# Fitting a minibinder to a strand edge and its neighbouring helices

An exposed β-strand edge poses a chemical problem for a binder: its backbone needs precisely aligned hydrogen-bond partners, while the side chains around it make demands of their own. On the FAS1-like dehydratase domain-containing protein from Cystobacterineae, such an edge is rich in glutamate and lies beside a largely hydrophobic helical surface. Here a 74-residue minibinder had to accommodate both.

The target sequence was: MALDPKFVGRAYGPFTYEIGREKLREFSLILGGSVPSAGTFGEPPEHVSPLLYSQEAAQAGPYGDVIAFPSFAVVFAIRPFSAAIADPELGVDRVRLVHGEQELEFLGVMRPGDVLTTTGSITELYRKAGMDFLVVTTETRNAKGEPVVRGVWTAVIRPA

The starting binder was: MHLKLILYPDGGATAINKQGESVDIPADQYASPRTKAEFAKLIGTDDAEFVEFELAQTKRAVELDAMLWRELAQ

Co-folded model of the target and the binder:
Amino acid sequence: MALDPKFVGRAYGPFTYEIGREKLREFSLILGGSVPSAGTFGEPPEHVSPLLYSQEAAQAGPYGDVIAFPSFAVVFAIRPFSAAIADPELGVDRVRLVHGEQELEFLGVMRPGDVLTTTGSITELYRKAGMDFLVVTTETRNAKGEPVVRGVWTAVIRPA
Amino acid sequence: MHLKLILYPDGGATAINKQGESVDIPADQYASPRTKAEFAKLIGTDDAEFVEFELAQTKRAVELDAMLWRELAQ
Repeated sequence: MALDPKFVGRAYGPFTYEIGREKLREFSLILGGSVPSAGTFGEPPEHVSPLLYSQEAAQAGPYGDVIAFPSFAVVFAIRPFSAAIADPELGVDRVRLVHGEQELEFLGVMRPGDVLTTTGSITELYRKAGMDFLVVTTETRNAKGEPVVRGVWTAVIRPA
Repeated sequence: MHLKLILYPDGGATAINKQGESVDIPADQYASPRTKAEFAKLIGTDDAEFVEFELAQTKRAVELDAMLWRELAQ
């Protein structure tokens, strides 16, 4: 079923996320190839900069602490897009989803302990070349109300 | 730092600065000397360690996006 353009403007959220220092460390190490064992991680891979996981090293670095970089933002900024995909009224067939492009605009530094709020809405629904396109635009703000990430999330749905 | 990233399913990325200038990064070129030089110019620095750090972060964003997308699509 083609996506109904009346859903343009539908909002999802707010979703909150607190940036955990240990979660950042674990993500950095896992993405660098470290394999958890007995609830811990082994030695950090040599190719992963300590600035990405070590508070001590990062204190001397450009930001004065470990920060949440683009890799981590996907975890929380995707929430409104995921909600749109799961919205039964929209009727997206997840079997036919094709990974589209994602755009992330980084506007401010995100630090351990920050409480972030993400909101989003459907900004485009259209059909092209027999495929449906669902575009969700998101904005993440810190506790001061300052925007730190904006996202444009595009899903492509193949024809039946 | 004000930076826009476009993340592609094939592992590549495009980085775009505030002025609209861009660098295309193929999936296997995050550490190449050419990418480092172009990215350094894009963000306006000659600090090689900082450039390597930001490119590693960009690569991780692409990898995490791909992982989360697979979860979303089942």

All structures and binding changes described here came from computational prediction, and none was measured.

In the starting model, L3, L5 and L7 of the binder's first strand paired through their backbones with target F106, L104 and Q102. The binder's second helix ran from the loops around target L52 and Y63, past target P70 and S71, to target F81. Each variant was made from the baseline, meaning the best design at that point, and compared with it.

## H2N and K4D

H2N with K4D was predicted to reduce affinity greatly. Both original strand residues had rested against target E105, with binder H2 also hydrogen-bonding to it and touching target L107. The variant could not be placed reliably, so its contacts were unknown. An aspartate beside this acidic edge was plausibly repelled, although losing the histidine may also have mattered. The starting design remained the baseline.

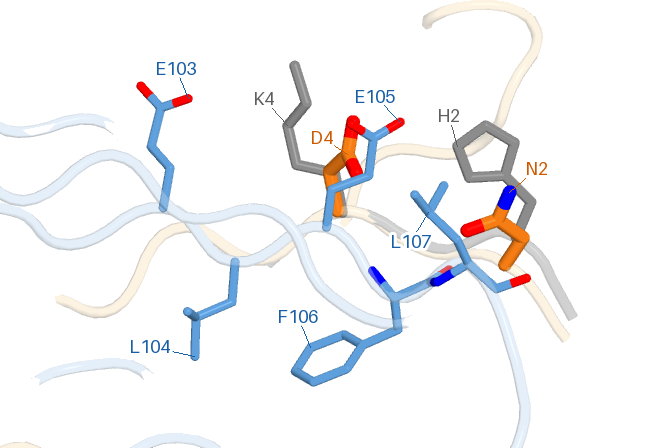
K4D and H2N, laid onto the earlier pose beside target E103 to L107, with old side chains gray, new ones orange and target residues blue. Throughout, dashed lines are the polar contacts of just the one model drawn; some don't hold up in repeat predictions, and the text doesn't count them.

## F50M and F53I

With F50M and F53I, the complex was expected to be about as stable as before. Binder M50 kept the phenylalanine's contact with target Y63 but lost P62, while binder I53 retained target L51 and L52 and added F69. Aromatic rings therefore seemed dispensable at this end of the helix. Neither mutation was kept.

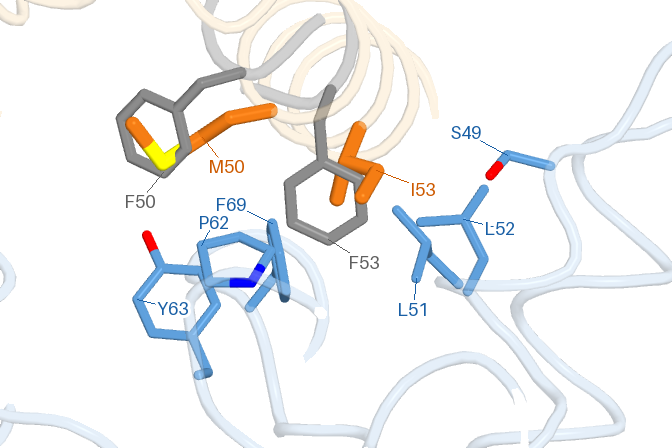
F50M and F53I near target L51, L52, P62, Y63 and F69.

## K4R and Q57R

In the K4R and Q57R variant, predicted recognition of the target was far poorer. Binder K4 had lain against target E105, and binder Q57 against target L52, F69 and P70; afterwards no trustworthy pose emerged. Since K4R preserved the charge, a long cation at position 57 was the likelier culprit, but the pair did not separate the effects. The baseline stood.

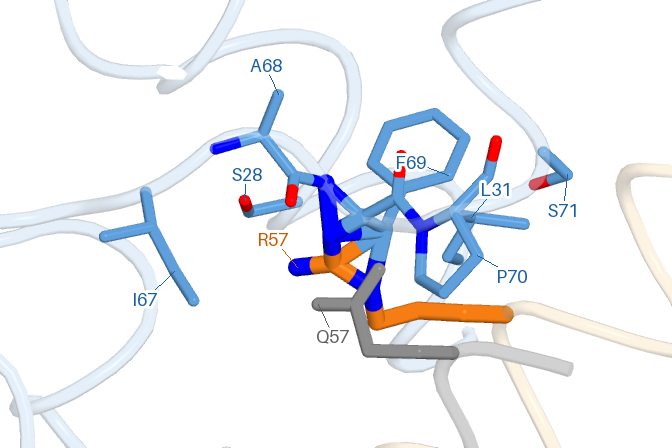
Q57R among target L31, I67, F69, P70 and S71.

## L5F and E63R

When L5F and E63R were introduced, the computed verdict was impaired binding. Binder F5 preserved the backbone bond to target L104 and the packing against F106, but lost the leucine's contact with target P70. Binder position 63 went from grazing target L31 to having no persistent partner. The rigid ring may have fitted less well than leucine, though the charge reversal could have contributed. Both were dropped.

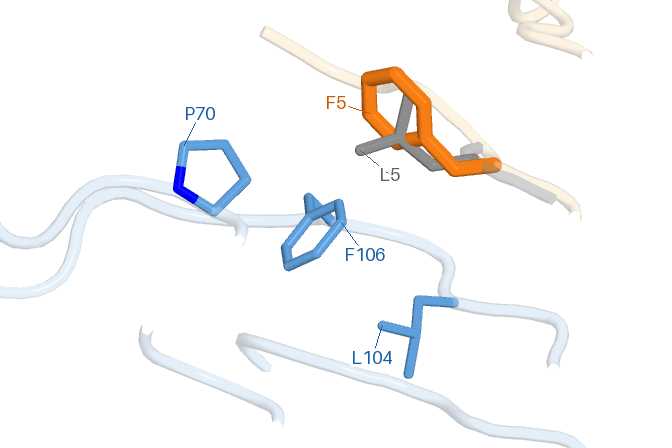
L5F beside target P70, L104 and F106.

## F53Q and L64P

Introducing F53Q and L64P left predicted affinity about the same, and the baseline unchanged. Binder Q53 held target L52 but lost L51. Binder L64 had sat among target F27, S71, V74 and V75, whereas the proline met target H99 in a shifted pose, with binder P9 moving from target H99 to G100 and E101. Proline usually disrupts a helix, so this tolerance may have reflected a different fit.

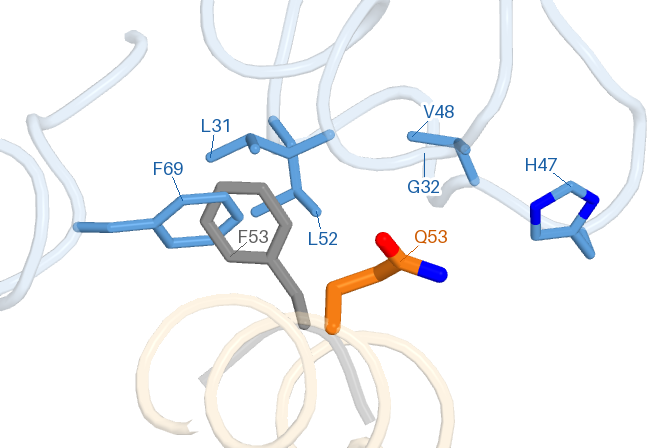
F53Q, with the old binder laid onto the new pose, near target L31, V48, L52 and F69.

## L3H and P9N

L3H with P9N was a probable impairment of modelled binding and was set aside. Binder H3 kept the backbone bond to target F106, and binder N9 exchanged the proline's packing on target H99 for a hydrogen bond to the G100 backbone. Among other rearrangements, binder D65 lost its hydrogen bond to target H99, and binder Y8 left target E101. The new bond apparently did not offset the wider disturbance.

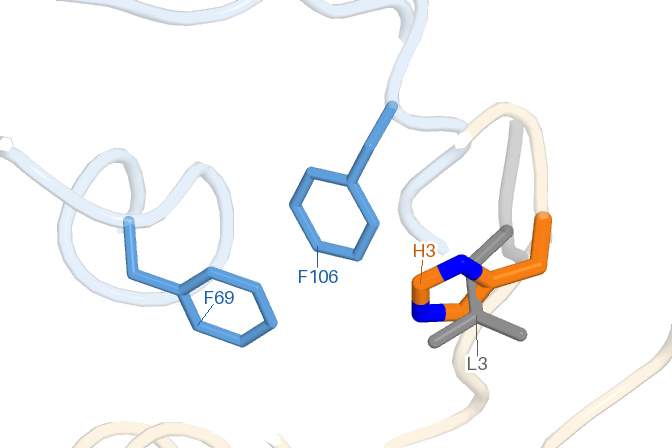
L3H beside target F69 and F106.

## P9Y and L72S

P9Y with L72S came out as strongly affinity-reducing in the prediction. Binder P9 had touched target H99, while binder L72 had covered target F81 and S82 and made a backbone hydrogen bond to R94. Without a dependable new pose, the cause stayed open: serine would remove hydrophobic cover, and tyrosine could crowd or loosen the loop. Neither was retained.

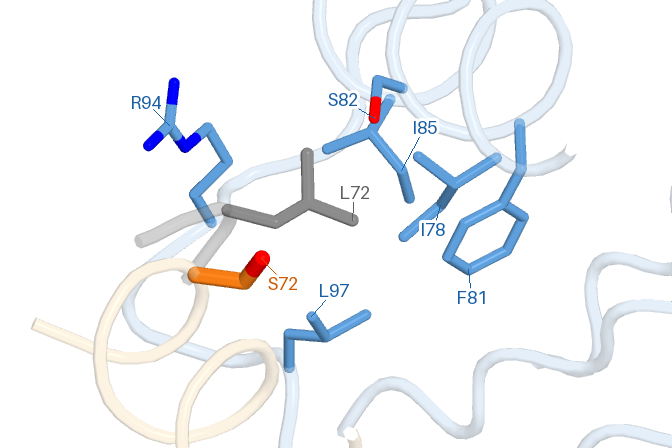
L72S facing target I78, F81, S82, I85, R94 and L97.

## E54V and Q57E

Once the binder acquired E54V and Q57E, the complex was predicted to be more stable. Binder V54 gave up the glutamate's hydrogen bond to target Y63 and found no lasting replacement. Binder E57 left target L52, stayed against F69 and P70, and gained hydrogen bonds to target S71, including its backbone.

Target P70 and S71 begin a helical stretch, where free backbone amides typically welcome a carboxylate. That made E57 the more persuasive explanation, although it was never tested alone. Both mutations entered the baseline.

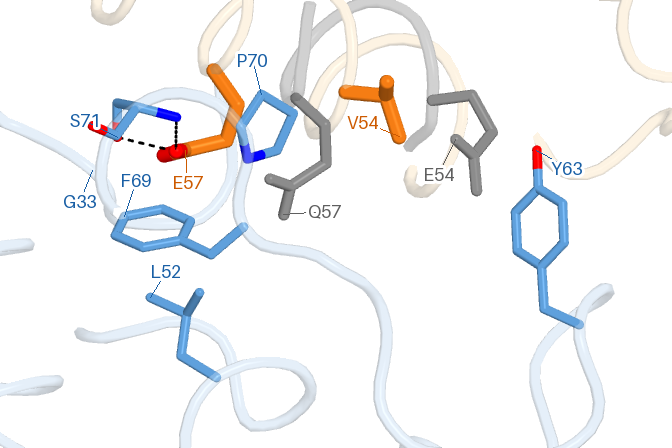
Q57E and E54V near target L52, Y63, F69, P70 and S71.

## K4L and E71V

The K4L and E71V variant recognised the target less well in the model and was not kept. Binder L4 still lay against target E105, and binder position 71, formerly just brushing target R94, made a backbone hydrogen bond to it. These contacts did not explain the decline; losing a positive charge near the acidic strand was one possibility.

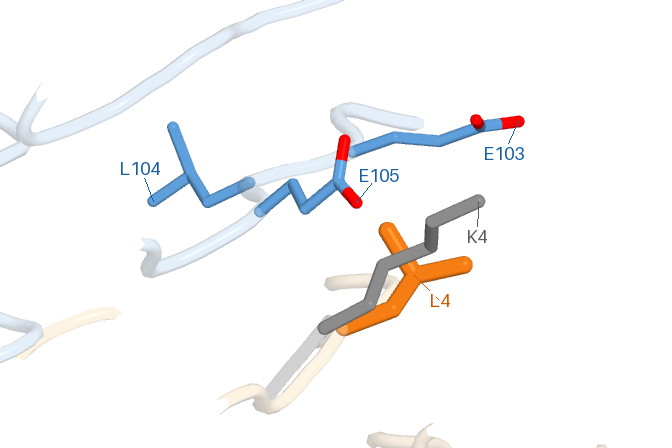
K4L beside target E103, L104 and E105.

## Y8K and V54M

For Y8K with V54M, the verdict was an improvement in predicted binding. Binder K8 lay against target E101 as the tyrosine had, now offering a complementary charge, though no salt bridge was seen. Binder M54 reached target P70, where valine had made no stable contact, and binder P9 added target E101. Electrostatics, the longer nonpolar side chain or both could have helped. The pair was carried forward.

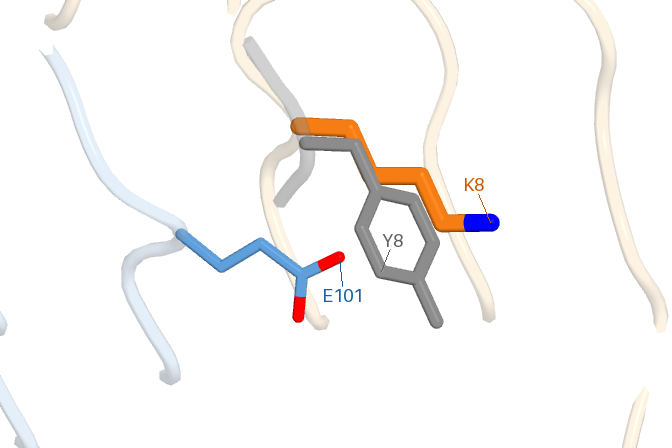
Y8K next to target E101.

## F50L and F53T

Putting F50L and F53T into the binder roughly preserved its computed affinity. Binder position 50 lost its contact with target Y63, and position 53 traded target F69, its partner in this baseline, for S49. Once again the two rings appeared to contribute little. The baseline did not change.

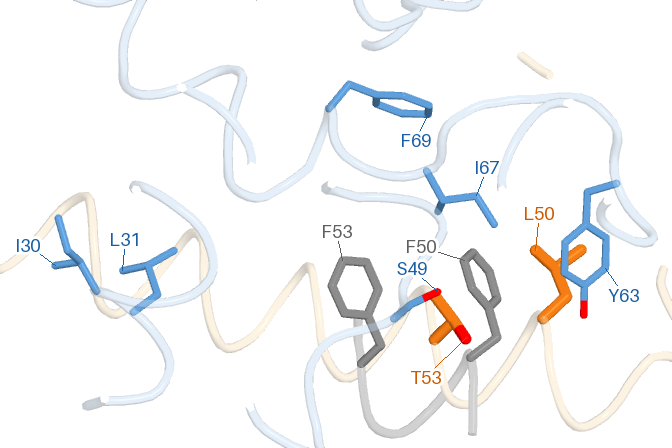
F53T and F50L near target S49, Y63, I67 and F69.

## K4V and E57R

K4V with E57R amounted to a likely loss of modelled affinity. Binder V4 still touched target E103 and E105, but lacked the salt bridge that K4 made to E103 in this baseline. Binder R57 hydrogen-bonded to target S71, yet lost the bond to its backbone and the packing on target F69 and P70. Each mutation plausibly removed a well-matched charge, and neither was kept.

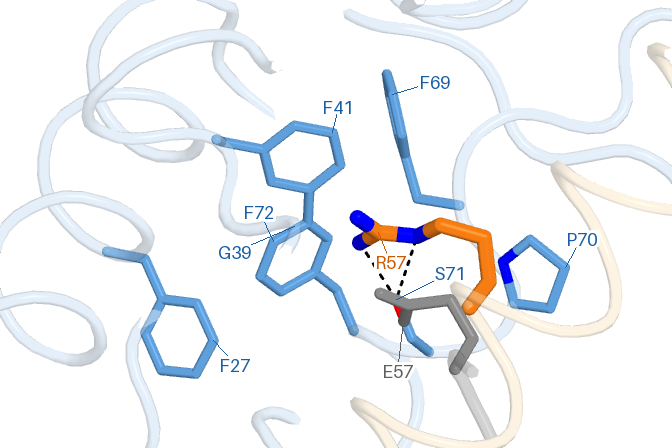
E57R among target F27, F69, P70, S71 and F72.

## L5V and A61H

L5V with A61H was predicted to weaken binding sharply, so the baseline stood. Binder V5 kept its backbone bond to target L104 but no longer reached P70 or F106. Binder H61 extended beyond the alanine's partners, target P70 and S71, to L104 and F106. Meanwhile binder K8 and M54 lost their target contacts. The histidine may have crowded the junction of strand and helix, while valine left its own site underfilled.

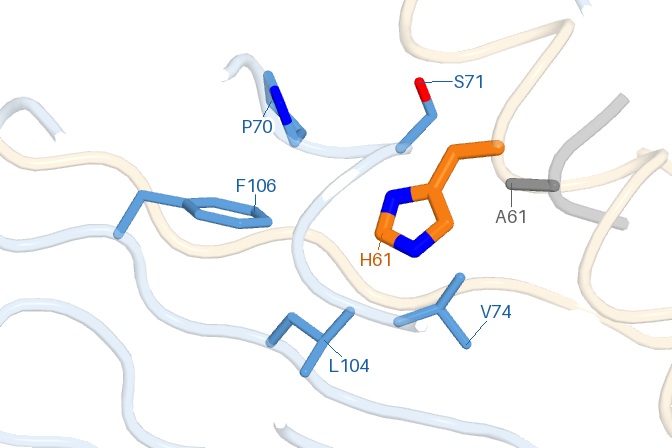
A61H against target P70, S71, V74, L104 and F106.

## F50L and W69F

With F50L and W69F in place, the modelled complex was more stable. Binder L50 lost contact with target Y63. Binder F69 retained the tryptophan's contacts with target F81, L97, V98 and H99, giving up A155. F50L had already appeared in a neutral pair, which pointed tentatively to W69F. A smaller ring may have seated more comfortably, but the contacts alone did not account for the gain. Both joined the baseline.

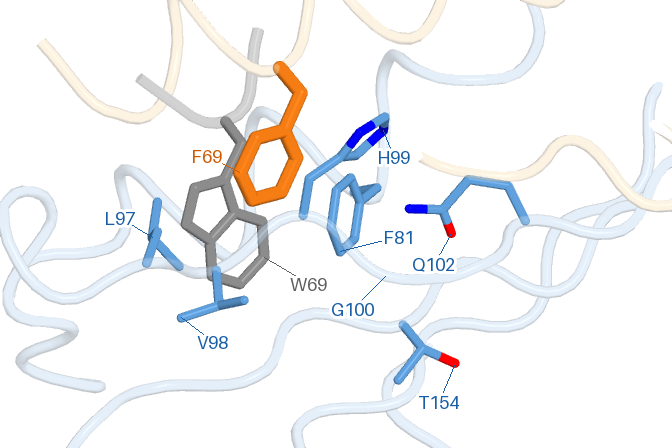
W69F among target F81, L97, V98, H99 and Q102.

## H2V and D65I

In the H2V and D65I variant, predicted recognition was essentially intact. Binder V2 lost target L107 and only skimmed F106. Binder I65 replaced the aspartate's hydrogen bond to target H99 with packing against V74, H99 and W153, and stayed beside Q102. Nonpolar contact may have compensated for the lost polar bond. The baseline was retained.

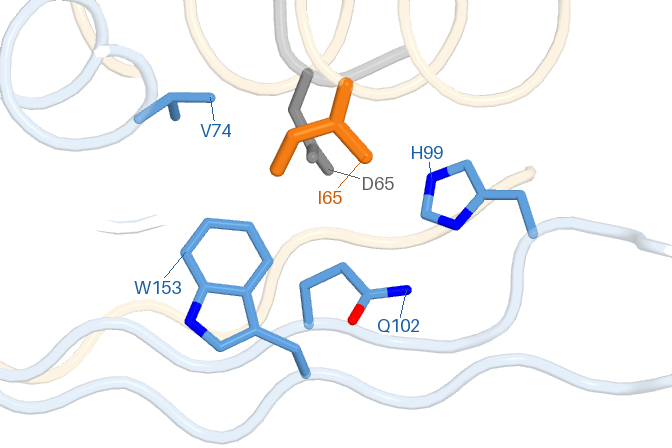
D65I facing target V74, H99, Q102 and W153.

## F53V and A61Y

When F53V and A61Y were introduced, the prediction was severely impaired binding. Binder V53 kept target F69 and added L52. Binder Y61 spread from target P70 onto S71, A73, V74, L104 and F106, while binder L64 lost target V74 and binder K8 lost target E101. Position 53 had tolerated other changes, so the likelier cause was bulk at 61 displacing its neighbours. Both were discarded.

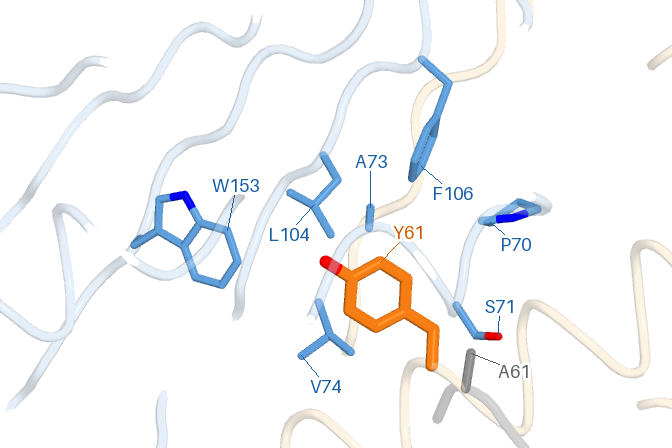
A61Y among target P70, S71, A73, V74, L104 and F106.

## K18M and A73W

Introducing K18M and A73W lowered the binder's expected affinity. Binder loop position 18 had no consistent target contact before or after, and binder W73 touched target L97 just as alanine had. The contacts offered no explanation, and neither mutation was kept.

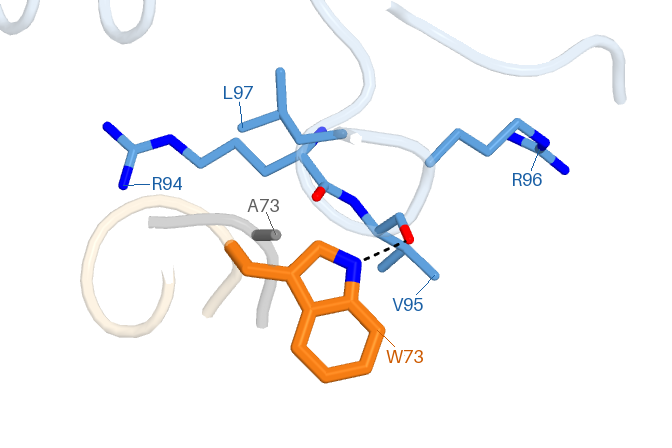
A73W beside target R94, V95, R96 and L97.

## The design carrying Y8K, F50L, E54M, Q57E and W69F

The best design overall was the baseline established by F50L and W69F. It was predicted to bind far better than the start, with a confidently modelled interface.

Its sequence was: MHLKLILKPDGGATAINKQGESVDIPADQYASPRTKAEFAKLIGTDDAELVEFMLAETKRAVELDAMLFRELAQ

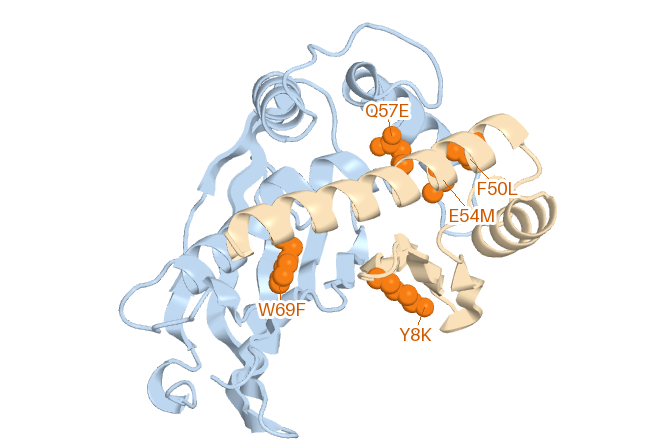
The whole final complex, with the target pale blue, the binder pale orange and side chains that differ from the start as orange spheres.

## What this target wanted from a binder

Because mutations came in pairs, preferences at single positions remained inferences. The predictions favored a binder strand paired to the target edge through L3, L5 and L7, with leucine at 5 reaching target P70 and F106, and lysines at 4 and 8 facing target E103 and E101. Along the binder helix, they favored glutamate at 57 for target S71, a small alanine at 61, and phenylalanine at 69 with leucine at 72 around target F81. Binder L64 and L68 supplied further hydrophobic packing, while positions 50 and 53 were permissive and 65 accepted either aspartate or isoleucine.

The predictions disfavored variants that replaced binder K4, L5 or P9, put arginine at 57, or reduced L72 to serine. They also argued strongly against bulky rings at binder position 61, where touching more of the target went with much weaker predicted binding.